Target, a RelE/ParE family toxin of a type II toxin-antitoxin system from a Saprospiraceae bacterium: MEIRFAKTATFDLNNILEYHSNEWGEKAAVKFQSKLEHLMNLISSNSYLGVLENSWNRIYGILLIKNVRVYYRIRDEKLIIPALKTESLTKIPYTKASIKIKI

Starting design, a minibinder of 91 residues: QPLLAALPLFNLFGLVTVTFKDDDDMIELAVRRNKDGSVTVTATVRKPSGREVTRTRRFERPKGQKRWSFSQQRRVAREAVREARALLAAQ

Structure prediction before any mutation:
């Protein structure tokens, strides 16, 4: 299955990785990437693993780690990742240019 | 540099595509993991003017490893983008 990270998801991912690297060092960022790889494999094997978060757009959500949720949908046999969101974390800075995503 | 650091998932089988903005360029990286553990990276760089280039290159995984390390993935992604930008600038 092809996996596609949208521009907004790539921006979110980089912000989260920078936060983890700054707070806990590069090894934490490496661990985070490994967890993302594992989750992508799980969703590729069972796309209904997540919770349906938006029925109109068929967007599912699933926790990657504590306080980080991955949003995804399946379209044309592709796994589309429109966003990753940090829940209850006001410590991760976002620029004013961040694209707001409605899930 | 931070936008490139997070993106590639070279150890996943199949095609992984990421899209991001770096400076004013729109960049698409499509990474296909081959069966032998190498990756084929297609970088597309698009200027605000609409000028764009696409460059595809194969990168071999360093010998003695069963996986791409995090730093290796970042280095390859940056190199692929750098090469595509160089081609675009030569036009």
């Amino acid at each position: 299955m092809e996996i596609r990270f949208a521009k907004t998801a790539t921006f979110d991912l980089n912000n989260i990785l920078e936060y983890h690297s700054n707070e806990w060092g590069e090894k934490a960022a490496v661990k985070f990437q490994s967890k993302l790889e594992h989750l992508m494999n799980l969703i590729s094997s069972n796309s209904y693993l997540g919770v349906l978060e938006n029925s109109w757009n068929r967007i599912y959500g699933i926790l990657l780690i504590k306080n980080v949720r991955v949003y995804y949908r399946i379209r044309d046999e592709k796994l589309i990742i429109p966003a990753l969101k940090t829940e209850s974390l006001t410590k991760i800075p976002y620029t004013k240019a961040s694209i707001k995503i409605k899930i | 540099q931070p936008l490139l650091a997070a993106l590639p998932l070279f150890n996943l089988f199949g095609l992984v595509t990421v899209t991001f903005k770096d400076d004013d360029d729109m960049i698409e990286l499509a990474v296909r993991r081959n069966k032998d553990g190498s990756v084929t990276v297609t970088a597309t760089v698009r200027k605000p003017s609409g000028r764009e280039v696409t460059r595809t290159r194969r990168f071999e995984r360093p010998k003695g490893q069963k996986r791409w390390s995090f730093s290796q993935q970042r280095r390859v992604a940056r190199e692929a983008v750098r090469e595509a930008r160089a081609l675009l600038a030569a036009q």

The site combined the target's N-terminal strand, E2 to F5, with neighbouring helices. Binder strand 1 paired with that strand through backbone hydrogen bonds from L15, T17 and T19, while binder L9, V16 and V18 gathered around target F5. Salt bridges joined binder E28, R67 and R74 to target R4, E37 and E26, respectively. All structures and binding outcomes here were computed predictions, not measurements.

Round 1 changed the starting binder at three places: L7M, L15Q and V18D. Scoring the set suggested much poorer binding, and the variant could not be placed reliably on the target. L7, in helix 1, had made no lasting contact. In strand 1, L15 had rested against target E2 and paired with the backbone of I3, and V18 had touched target F5. Burying an aspartate beside that aromatic ring was a plausible cost, though the changes were not separated. The starting design remained the current lead.

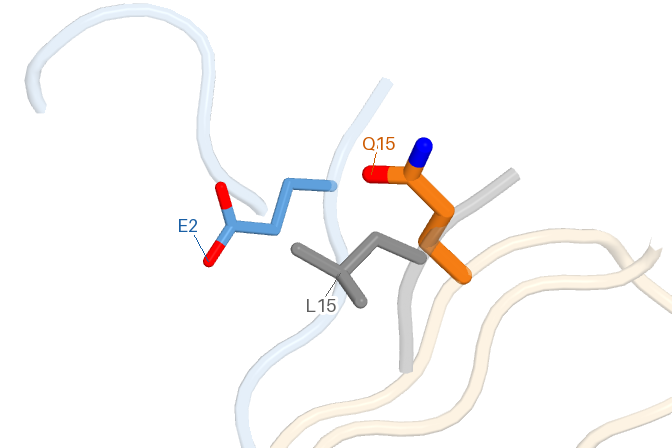
L15Q near target E2, with the variant overlaid on the earlier pose, the old side chain in gray, the new one in orange and the target in blue. Here and below, any dashes link polar atoms that lie close in one sampled model; the text counts only contacts that most of the models share.

Round 2 tried A6V, F20Y and R74L. There was reason to expect stronger binding from this combination. In helix 1, V6 reached target F5, where alanine had made no stable contact. In strand 1, F20 had lain against target T10, whereas Y20 only grazed K7 and T10. In helix 2, L74 gave up the salt bridge to target E26.

The binder also shifted, bringing its L4, A5 and P8 to target Q33, L17 and E37, respectively. Binder L12 and R67 lost target E37, and V16 lost F5. Closer nonpolar packing by helix 1 may have outweighed those losses, but no single change could be credited. All three were carried forward.

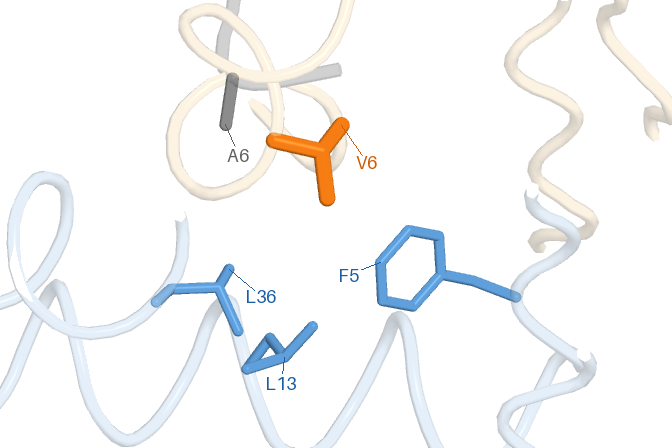
A6V with target F5, L13 and L36, the old binder superimposed on the new pose.

Round 3 added G14M, which was predicted to make binding weaker than the current lead's. This loop residue, just before strand 1, kept its backbone hydrogen bond with target M1, and the new side chain found no partner. Binder L12 gained target M40, while A5 lost target L17. Glycine allows backbone angles that other residues resist, so methionine may have strained the loop. G14 stayed.

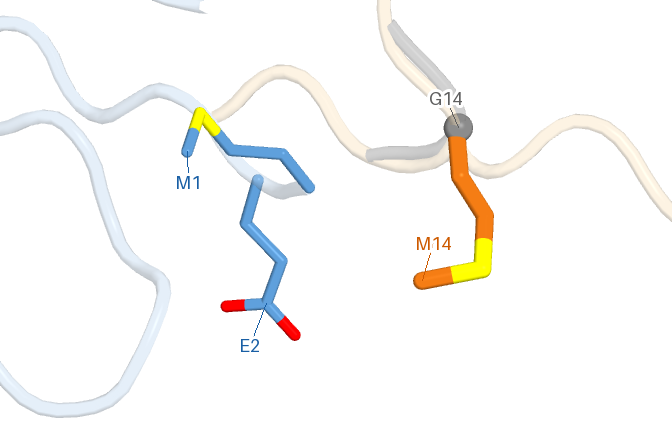
G14M beside target M1 and E2.

Round 4 combined A5E, T19V and E28N, a large predicted loss for binding. No dependable bound arrangement emerged. A5 had sat against target L13 and L17, an unfavourable setting for a charge. T19 had paired with the backbone of target F5, touched K7 and made a backbone-mediated hydrogen bond to T10. E28, in strand 2, had formed a salt bridge with target R4 that neutral asparagine could not supply. Any of the three might have contributed, and none was kept.

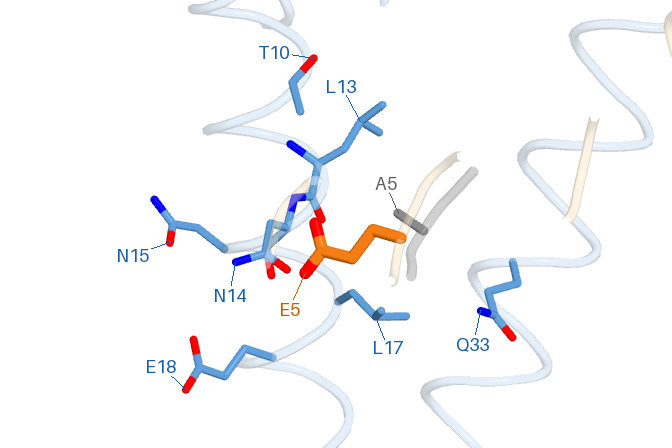
A5E overlaid on the earlier pose, among target residues including L13, N14, L17 and Q33.

Round 5 tested T19W alone. Scoring it suggested far poorer binding. Threonine's contacts with target F5, K7 and T10 gave way to a complex too uncertain to interpret. The bulky indole may not have fitted at this end of the paired strands, and the change was dropped.

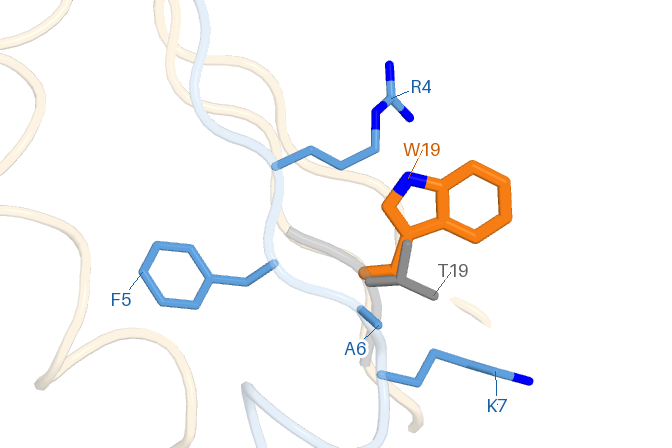
T19W with target R4, F5, A6 and K7.

Round 6 introduced P8L in helix 1, and there was reason to expect that it made binding stronger. Proline had touched target Q33 and E37, yet leucine held no consistent target contact. Instead the binder moved. Its L4 settled against target T10 and L13, while its A5 left L13 and L17 and took over from L4 the backbone hydrogen bond to Q33. Proline lacks the amide hydrogen used in helical bonding, so replacing it perhaps let the helix seat better. This variant became the current lead.

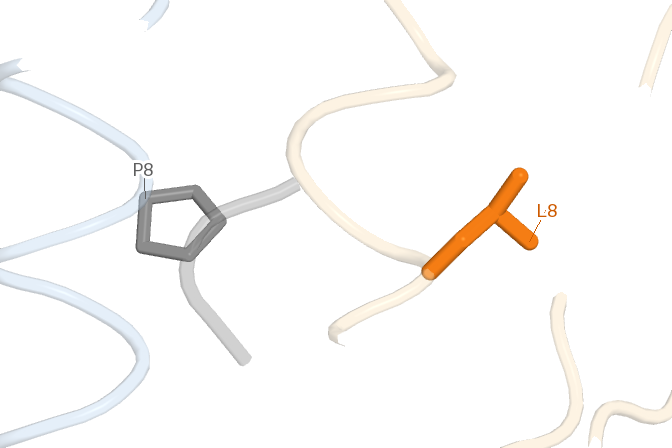
P8L with the old binder superimposed on the new pose and no target residue near enough to draw.

Round 7 added L15I, which was expected to make binding much weaker. Leucine had lain against target E2 and made backbone hydrogen bonds with both M1 and I3. Isoleucine retained only the I3 bond. Binder L4 and A5 also left their target partners for N14, with L4 reaching L17 too. The two side chains are isomers, so shape was the likely issue, with branching next to the backbone possibly disturbing the strand pairing. L15 was retained.

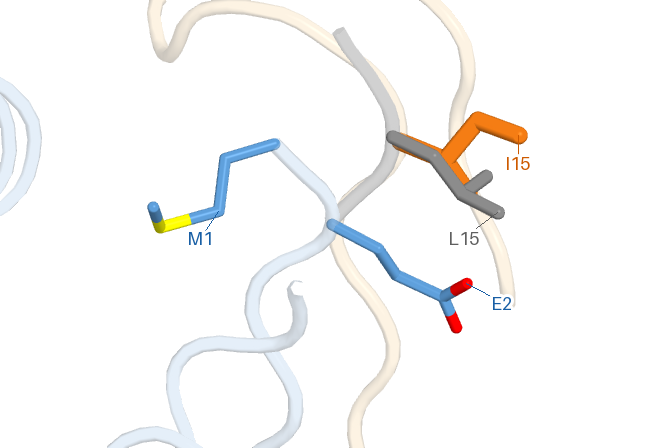
L15I next to target M1 and E2.

Round 8 brought together L9Y, M26F and Q73R, a large computed loss for binding. The variant had no trustworthy placement. Loop residue L9 had nestled among target F5, Q33, L36 and E37, M26 in strand 2 had leaned on K7, and Q73 in helix 2 had hydrogen-bonded to Q33. Each replacement was bulkier, so crowding was plausible, especially at the enclosed position 9. The set was discarded.

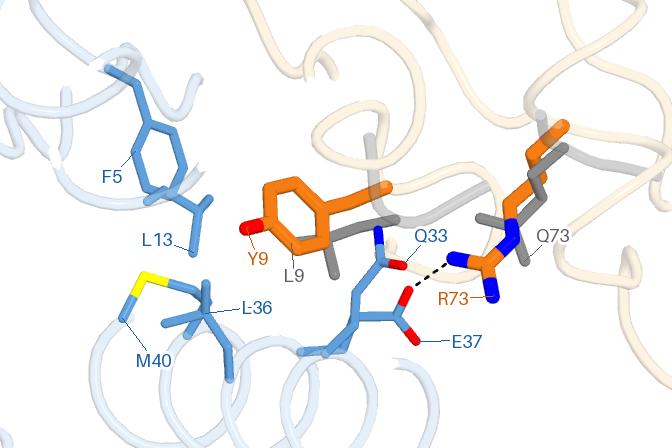
L9Y and Q73R with target F5, L13, Q33, L36, E37 and M40.

Round 9 tried T19D. Scoring this change suggested far poorer binding. Aspartate kept threonine's contacts and added a salt bridge with target R4, so the local contacts did not explain the result. Farther away, binder L4 lost target T10 and L13, and A5 lost its bond to Q33. That may have mattered more than gains such as binder L9 meeting target M40. The current lead stood.

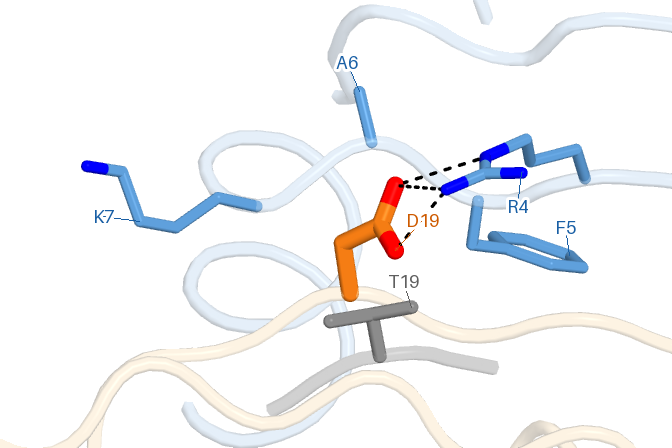
T19D alongside target R4, F5, A6 and K7.

Round 10 made T17V in the middle of strand 1. There was reason to expect much weaker binding. Valine preserved the backbone bonds to target I3 and F5 and the contact with R4, and it also touched E2. However, binder L15 lost its bond with target M1, and L4 came off T10 and L13. The two residues are close in shape, which hinted that threonine's hydroxyl suited this charged face of the strand better than a methyl. T17 stayed.

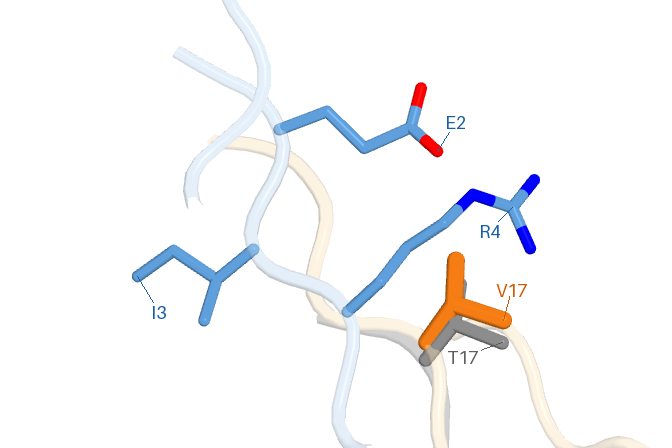
T17V opposite target E2, I3 and R4.

Round 11 added E28S, which was predicted to leave binding about the same. Serine lost the salt bridge with target R4 and formed nothing lasting in its place. That ion pair apparently contributed little, as often happens when water competes for both charges. The current lead kept E28.

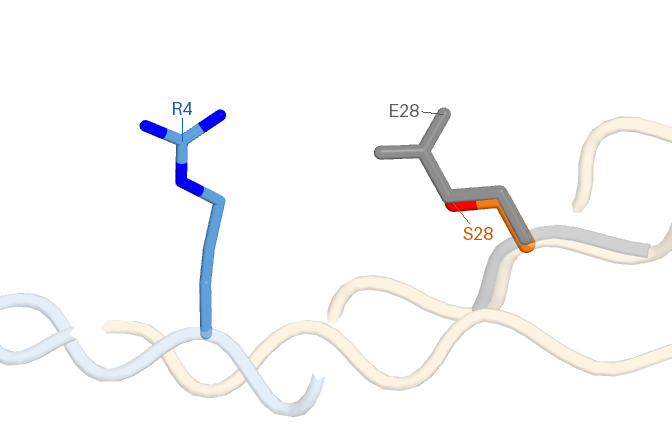
E28S and target R4.

Round 12 tested L3A, a large modelled loss for binding. In the binder's N-terminal loop, leucine had covered target L17 and W24. With alanine, the binder found no convincing position. A lone methyl probably could not reach this hydrophobic patch, suggesting that L3 anchored the segment leading into helix 1. The change was rejected.

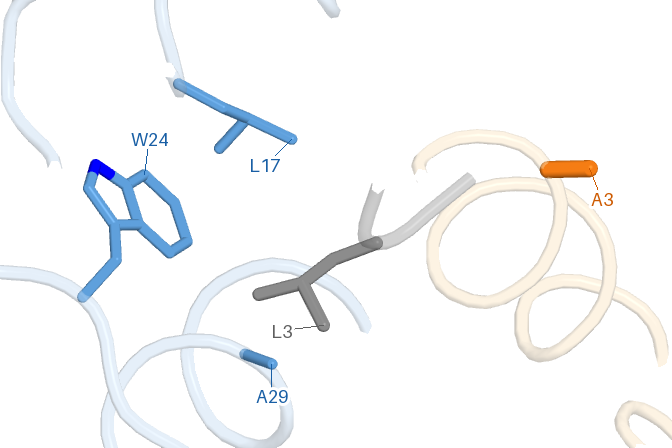
L3A overlaid on the earlier pose, with target L17, W24 and A29.

Round 13 placed N11Y in the loop after helix 1. Scoring it suggested much poorer binding. Asparagine had only brushed target E37, whereas tyrosine lay against Q33. The binder shifted, its A5 lost the bond to Q33, and its L4 moved from target T10 and L13 to N14, L17 and E18. The ring may have won its contact by displacing helix 1. N11 remained.

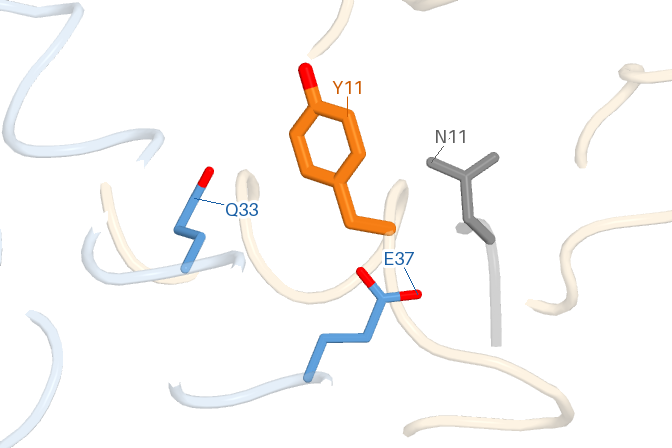
N11Y near target Q33 and E37.

Round 14 combined L15M, V18A and F70L. There was reason to expect that these made binding far weaker. M15 kept target E2 and I3 but lost the backbone bond with M1. A18 only skimmed target F5 and T10, where valine had sat firmly against F5. In helix 2, L70 lost phenylalanine's contacts with target A29 and V30, and in helix 1, V6 left A29 and F32. Thinner hydrophobic coverage was a likely cause, although binder F13 gained target I3 and M40. None was carried forward.

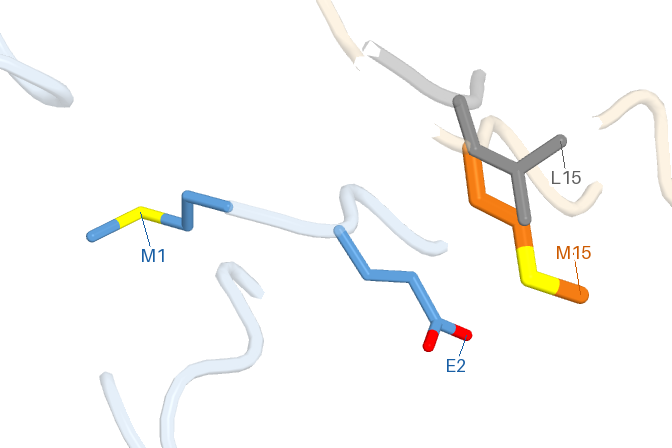
L15M with target M1 and E2.

Round 15 added L7K to helix 1, which was expected to weaken binding greatly. Leucine had bridged target F5 and L13, while lysine made only glancing contact with Q33. The binder shifted, its Q1 and L4 hydrogen-bonding to target N14 as L4 left T10 and L13. The nonpolar patch probably could not accommodate a charge. L7 was kept.

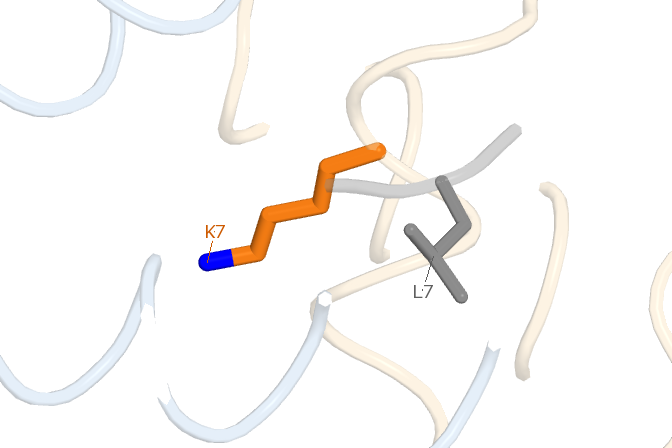
L7K with the old binder overlaid on the new pose and no target residue within drawing range.

Round 16 tried T19E, a large predicted loss for binding. Glutamate formed a salt bridge with target R4 and kept the bonds to F5 and T10, but lost K7. The pose moved, and binder L4 and A5 lost the same contacts as with aspartate. Taken with the other replacements here, this suggested that small, neutral, polar threonine fitted best. The current lead was unchanged.

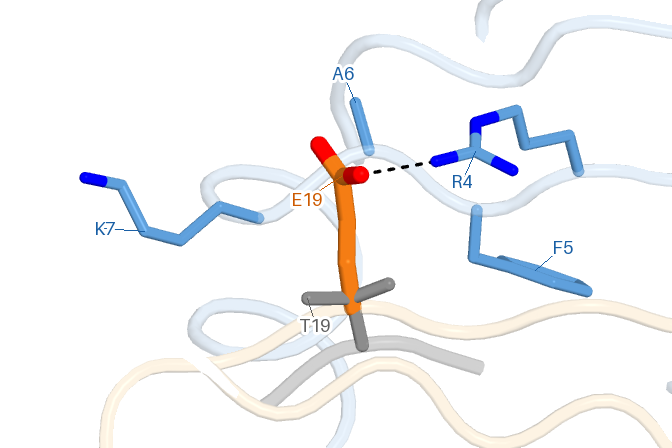
T19E facing target R4, F5, A6 and K7.

Round 17 introduced V6L, L9V and V16P. Scoring them suggested far poorer binding, with no reliable model of the complex. V6 had fitted against target A29 and F32, L9 against F5, Q33, L36 and E37, and V16 against I3 and F5. Proline could have distorted strand 1, and the two size changes could have spoiled the packing, but their effects were inseparable. All were dropped.

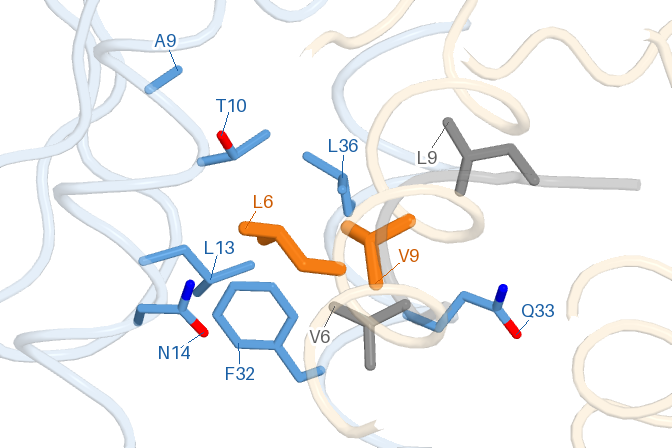
V6L and L9V overlaid on the earlier pose, with target residues including L13, F32, Q33 and L36.

Round 18 added L12V, L15V and M26E, which were predicted to make binding much weaker. Loop residue V12 kept target M40 and gained E37, and binder E26 replaced methionine's packing against target K7 with a salt bridge. V15 lost the backbone bond to target M1, as isoleucine and methionine had, and binder L4 and A5 again lost T10, L13 and Q33. The new contacts apparently did not compensate, and the set was not kept.

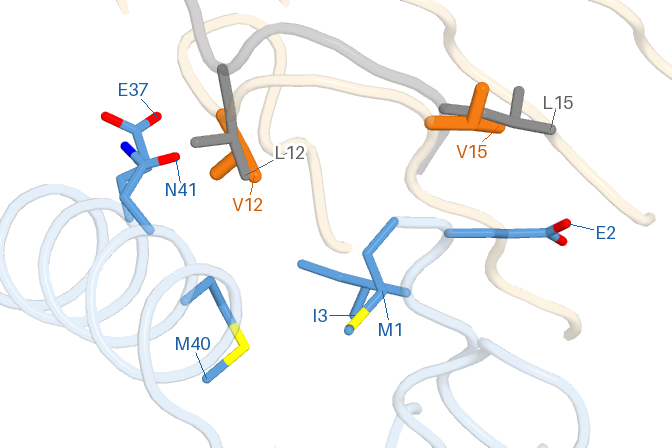
L12V and L15V with target M1, E2, I3, E37, M40 and N41.

The best design was the round 6 variant, carrying A6V, P8L, F20Y and R74L. It had a confidently modelled interface and was predicted to bind far better than the start.

Final sequence: QPLLAVLLLFNLFGLVTVTYKDDDDMIELAVRRNKDGSVTVTATVRKPSGREVTRTRRFERPKGQKRWSFSQQLRVAREAVREARALLAAQ

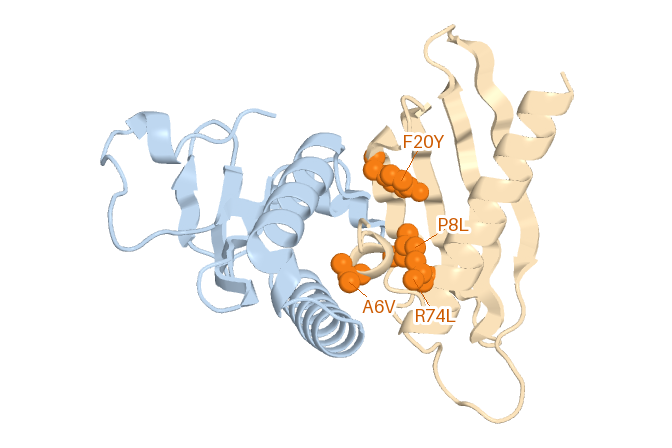
The whole final complex, with the target in pale blue, the binder in pale orange and the side chains that differ from the start as orange spheres.

The predictions favored a binder that paired with the target's first strand and covered the adjacent helices with nonpolar side chains. Along the binder strand, that meant leucine at 15, threonines at 17 and 19, and valines at 16 and 18 against target F5. Over the helices, it meant binder L3 on target L17 and W24, L4 on T10 and L13, V6 on A29 and F32, L7 on F5 and L13, L9 on F5 and L36, and F70 on A29 and V30. Leucine was preferred to proline at 8, even without touching the target. Single changes supported the preferences at 3, 7, 8, 15, 17 and 19, while the others rested on contacts or combined changes.

The predictions disfavored shortening binder L3, charging position 7, enlarging N11 or G14, and placing bulk or an acid at 19. Salt bridges to target R4 appeared to offer little, and new local contacts did not pay when helix 1 lost its seat on target T10, L13 and Q33.